# Mutating a minibinder against a Thermoprotei nucleotidyltransferase domain

How can a small protein hold a surface where acidic side chains surround a hydrophobic patch and an exposed strand edge? That was the problem posed by this site on a polymerase beta nucleotidyltransferase domain-containing protein from Thermoprotei. All structures and binding effects described here came from prediction, not from laboratory tests.

Target sequence: MASARWCPLSEVETFRRLVKERLGSRVLVLTLFGSRAEGRSTAASDVDVAVLPAGGGVEERLALACDVAELASRAFGVPEDRVDIVFLDDESLPIELLFKAVAKGVLIYCRDAELYRDLRLRVTSEYLDFRVFKEKLGLTQAYLRALRRDLVGEGRGAAKGH

Starting binder, 87 residues: MSLLEIAKEIAKTFKGKEVKVRSIKIGGKPFVIVIVRDNGKIFVVVISLKKNKVDFKVYYDGKAVDFPSYPEFQELYEKFEKRELKR

Folding the sequences together gives this model.
Amino acid sequence: MASARWCPLSEVETFRRLVKERLGSRVLVLTLFGSRAEGRSTAASDVDVAVLPAGGGVEERLALACDVAELASRAFGVPEDRVDIVFLDDESLPIELLFKAVAKGVLIYCRDAELYRDLRLRVTSEYLDFRVFKEKLGLTQAYLRALRRDLVGEGRGAAKGH
Amino acid sequence: MSLLEIAKEIAKTFKGKEVKVRSIKIGGKPFVIVIVRDNGKIFVVVISLKKNKVDFKVYYDGKAVDFPSYPEFQELYEKFEKRELKR
């Protein structure tokens, strides 16, 4: 017997099949991200799933989240409360999380490949702009720390050692 | 008593309806969600903790609603709303 073929994607392929079969009319894009997408997971790790719904109001979105959690629970063998769902159209998502979910995530389902490609490009562009802003802010913060040090920096002399 | 136990008690007040109770995370925050289907309409109770107190949000017909005529649900809602849960 050759060594057993380990397939890290068997759970992912199961999840892809379940999502396509059960949620295809309700979802535009669904990705797996976080530690399980990156091959770093343990039994205690959450299953992080990002969803762009096809539509619907708040009730339909909440029902969709519950159904996604159920399918992920079945596919990955975890309790439903270990599934963490984010909505890609949530304007309060930090861009770092959106980038992690879309650009670095594993694609589970998309209704339209061009929609997903365009989304990925847009999120990547916004993330790169954020990194430039963050770098500039970091320079300002370093300047402010140095300024405070200069204004307060005297206070203890070396004479403490006598 | 857990949020899931509260949700199960609430679910019992919707006798004869299709009811689903799920514990999930959305954006890292834990929720317990009661989904009720009644005559083609969806009624949703979202249960979470805010500062160790039970918080309810209720949705019906796409709106946050004043409580409809569900006296058993209203009684449980008033019993548990803002109730502090032990650690």

The binder's first strand paired with the target's backbone at D81, V83 and I85. Its sheet lay against a target helix bearing L62 and C66, and a loop hydrogen-bonded to target E59. Each design mutated the incumbent, the best binder so far.

1. For the G27K, I42K, V44R, D61R variant, predicted binding strength shrank sharply. No reliable pose emerged. Binder G27 had hydrogen-bonded to target D84 and I85, while I42, V44 and D61 had met target E59. Positive charge might seem suited to this acidic site, but it replaced hydrophobic packing and a flexible glycine, either of which may have mattered more.

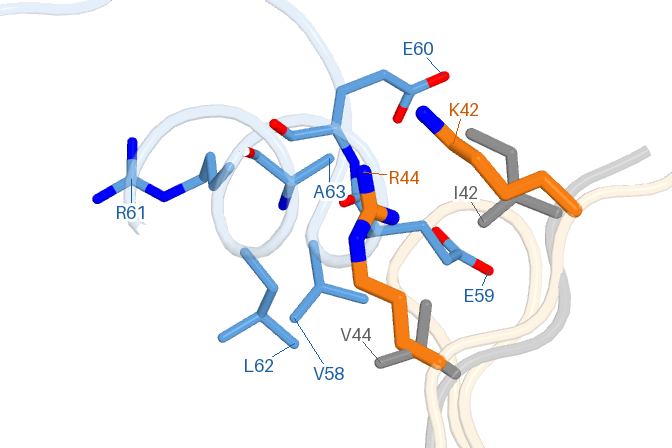
V44R and I42K, overlaid on the earlier pose near target E59 and L62, with old side chains gray, new ones orange and target residues blue. Throughout, dashed lines are the polar contacts of just the one model drawn; a bond that most other predictions lack is treated as absent in the text.

2. With R22K and I35F, the binder was predicted to bind far less tightly, and the model could not place it with confidence. R22 had formed salt bridges with target E70 and E80, and I35 had rested on target A63 and C66. Lysine's shorter reach or phenylalanine's bulk could have been responsible.

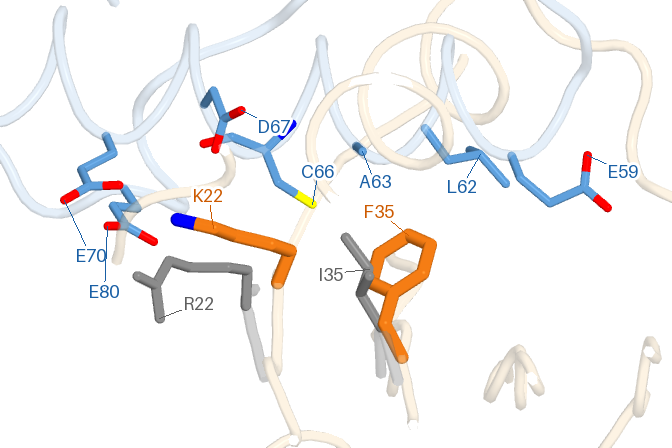
R22K and I35F, overlaid on the earlier pose near target A63, C66, E70 and E80.

3. The computed verdict on I42L was an improved binder, which became the incumbent. On the third strand, isoleucine had packed against target E59, whereas leucine also reached target E60. Branching farther from the backbone probably let it cover more of these glutamates' nonpolar stems.

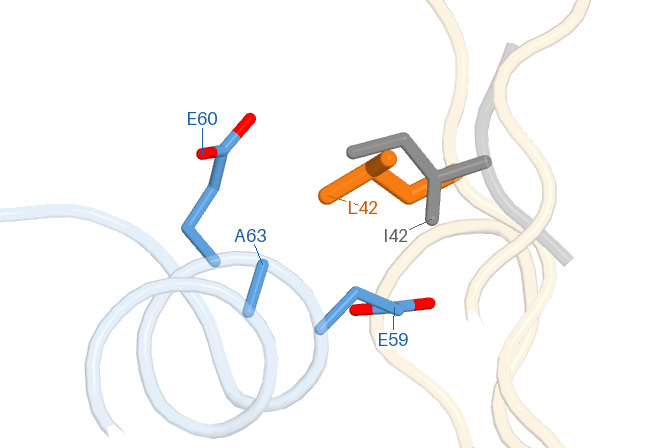
I42L beside target E59, E60 and A63.

4. The G27N, I35L variant's predicted affinity decreased greatly. The binder adopted a different pose, in which position 27 lost its backbone bonds to target D84 and I85, and position 35 left target A63 and C66. The loop may have needed glycine's conformational freedom, though this pair could not establish that.

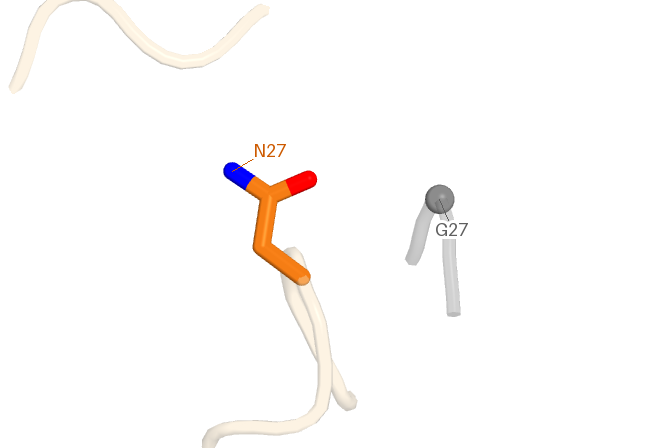
G27N, with the old binder overlaid on the new pose and no target residue close enough to draw.

5. V58I left the modelled interaction essentially alone, and the incumbent stayed. Neither valine nor isoleucine at this fourth-strand position made lasting contact with the target.

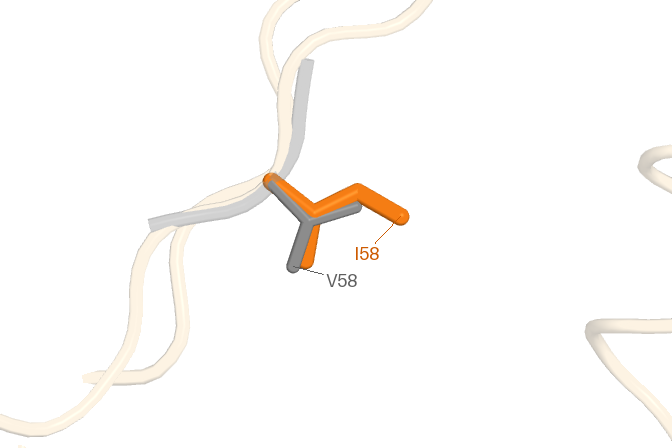
V58I, with no target residue close enough to draw.

6. For the K25R, L42G variant, computed binding strength fell steeply. Glycine gave up the packing on target E59 and E60. Arginine, on the first strand, added a salt bridge to target D84 but lost the backbone bond to target V83. Binder S23 also let go of target D81, suggesting that the paired strands had frayed.

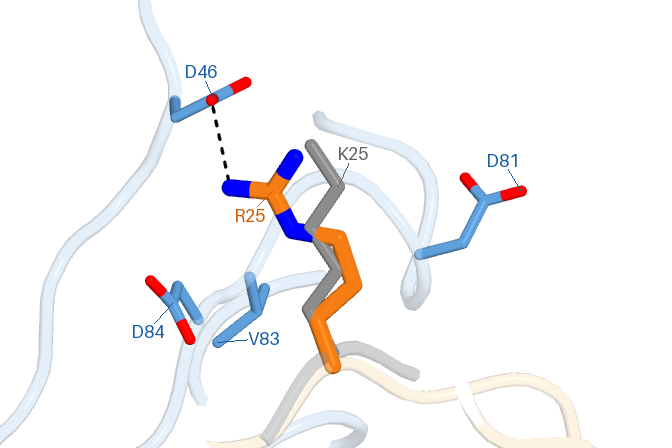
K25R beside target D46, D81, V83 and D84.

7. With K25R, I33L, V44I and Y60M, the binder appeared in the model to bind much less tightly. Positions 44 and 60 kept their contacts, but L33 only grazed target C66, on which I33 had packed. Backbone bonds to target V83 and D81 vanished again, as did binder R22's salt bridge to target E70. The repeated fraying cast suspicion on K25R without isolating it.

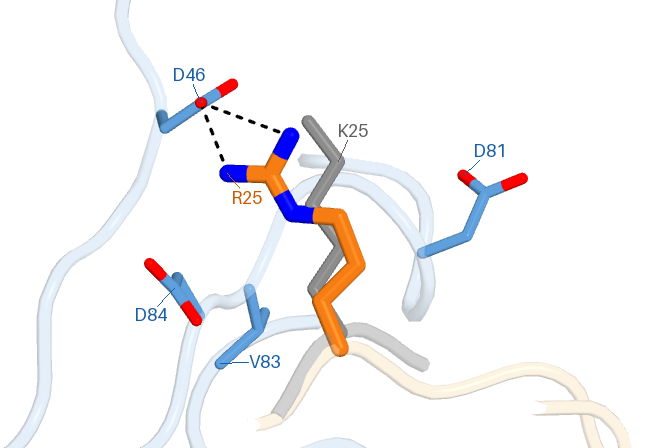
K25R near target D46, V83 and D84.

8. The predicted verdict on K20F, I26V, I33L and Y59D was a severely impaired binder, with no dependable pose. K20 had paired with target D67, while Y59 had covered target V58, E59 and L62. Replacing that ring with a carboxylate beside a glutamate was one plausible cause.

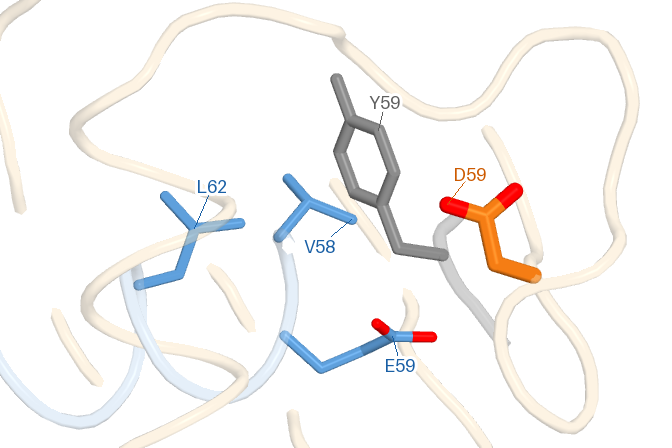
Y59D, overlaid on the earlier pose near target V58, E59 and L62.

9. The K25F, G27W variant's expected affinity dropped substantially. Tryptophan kept glycine's backbone bonds and added packing on target V86, S92, L93, P94 and L97. However, F25 lacked lysine's salt bridge to target D46, and the backbone bonds to target V83 and D81 were lost. The extra packing apparently could not make up for poorer strand pairing.

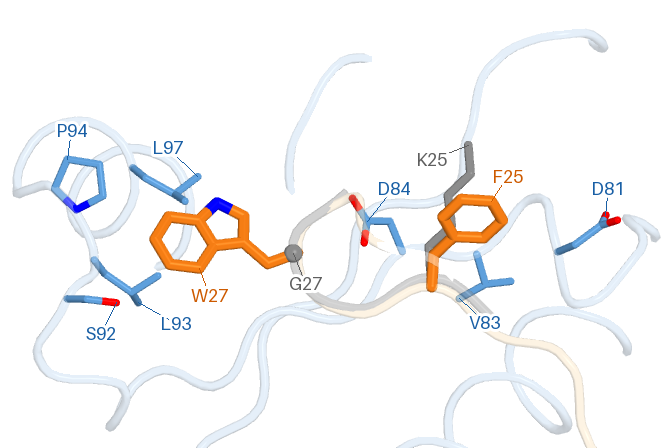
G27W and K25F near target D81, D84, L93, P94 and L97.

10. E81K made no real difference to the predicted interaction and was not kept. This binder loop position had no persistent target contact with either charge.

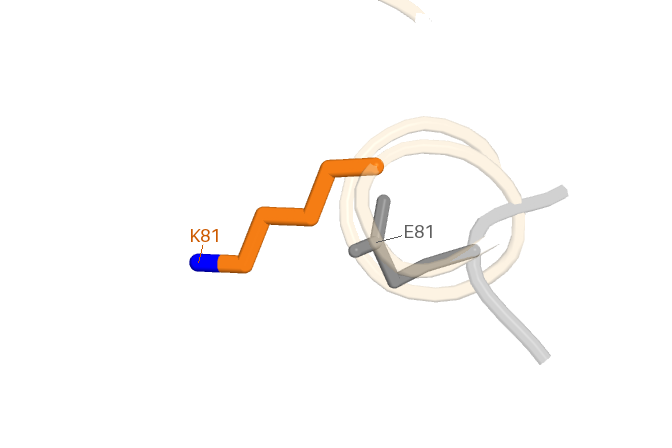
E81K, with no target residue within drawing range.

11. For the I26L, L85V variant, modelled binding strength persisted, leaving the incumbent in place. Like isoleucine, L26 only brushed target L62, A65, D84 and I85, though it no longer reached target F87. Binder position 85 stayed clear of the interface.

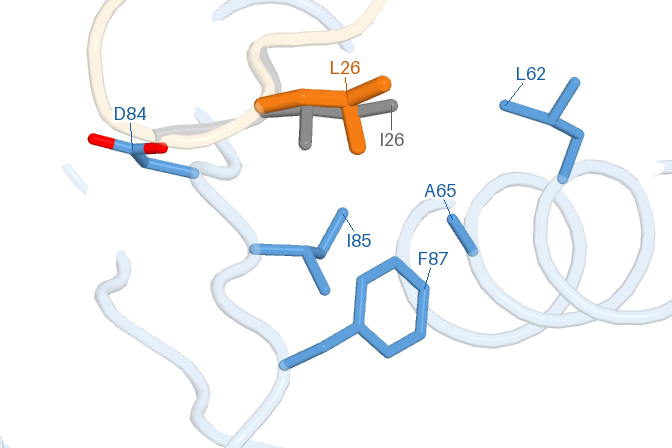
I26L beside target L62, A65, D84, I85 and F87.

12. With E5S and P68K, the binder was predicted to bind about as tightly, and neither was retained. These positions, in the first helix and a loop, engaged the target neither before nor after.

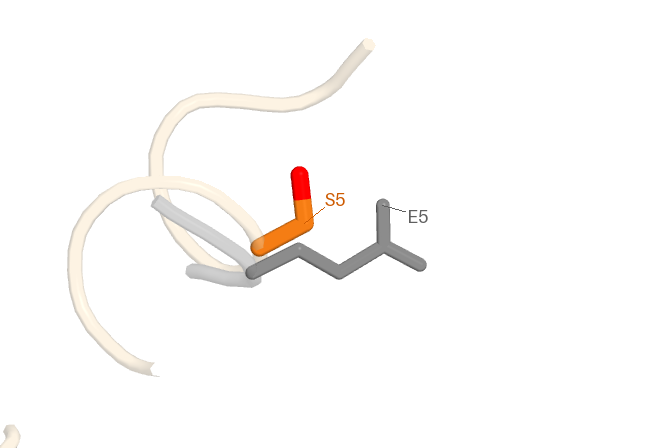
E5S, with no target residue near enough to show.

13. The computed verdict on I26L, I35L, V46Y and G62K was a much poorer binder. The pose shifted, and every mutated position lost touch with the target. V46 had packed on target L62, and G62's backbone had bonded to target E59. Tyrosine may have crowded the interface, or lysine strained the loop.

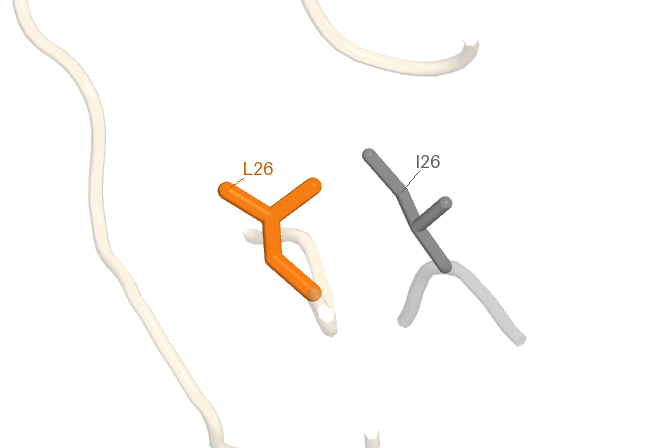
I26L, with the old binder overlaid on the new pose and no target residue within drawing range.

14. The K25G, I35L variant's predicted affinity was maintained, so the incumbent stood. Glycine lost the salt bridge to target D46 but preserved the backbone bonds to target V83 and I85, and L35 packed on target A63 and C66 as isoleucine had. Binder K20's salt bridge to target D67 also disappeared. Position 25 thus seemed to matter more for its backbone than its charge, and I35L alone was unlikely to explain designs 4 and 13.

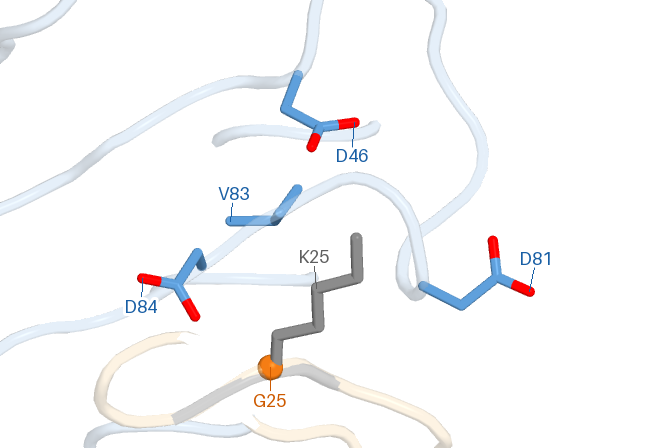
K25G beside target D46, D81, V83 and D84.

15. Together, I26L, I35L, Y60E and A64E strengthened the predicted interaction, giving a new incumbent. L26 still touched the target lightly, L35 kept its packing, binder E60 retained the backbone bond to target E59, and E64 made no lasting contact. These contacts did not explain the gain, and no single mutation could be credited.

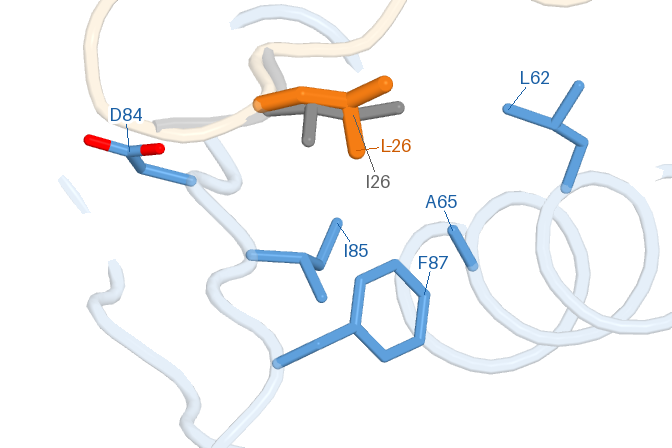
I26L near target L62, A65, I85 and F87.

16. For the F56M, D66P variant, computed binding strength grew, and it replaced the incumbent. Neither the fourth-strand position 56 nor the loop position 66 steadily contacted the target. Proline might have stiffened the loop, but the contacts offered no explanation.

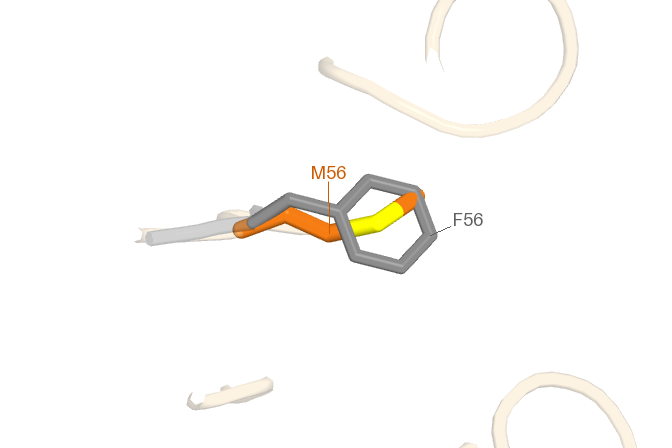
F56M, with no target residue close enough to draw.

Design 16 was the best overall, with a confidently modelled interface and far better predicted binding than the start. It carried I26L, I35L, I42L, F56M, Y60E, A64E and D66P.

Final binder: MSLLEIAKEIAKTFKGKEVKVRSIKLGGKPFVIVLVRDNGKLFVVVISLKKNKVDMKVYEDGKEVPFPSYPEFQELYEKFEKRELKR

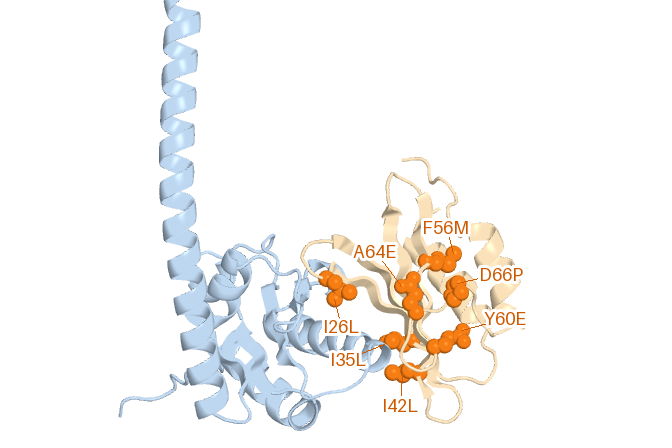
The final complex, with the target pale blue, the binder pale orange and side chains that differ from the start as orange spheres.

The predictions favored intact backbone pairing of binder positions 23, 25 and 27 with target D81, V83 and I85. Lysine or glycine served at 25, whereas arginine and phenylalanine appeared only in much weaker designs, as did every replacement of G27.

Against the target helix, they favored medium-sized aliphatic side chains: binder I24, I33 and isoleucine or leucine at 35 around target C66, V44 and V46 on target L62, and L42 on target E59 and E60. The aromatic binder Y59 covered target V58, E59 and L62. Binder R22 paired with target E70 and E80, while binder loop 60–62 held target E59 through its backbone and accepted tyrosine or glutamate at 60.

Although these warnings rest on combined mutations, the predictions argued against new aromatic bulk at 35 or 46, removing the side chain at 42, and putting charges in place of the hydrophobic residues at 42, 44 or 59, however acidic the target looks.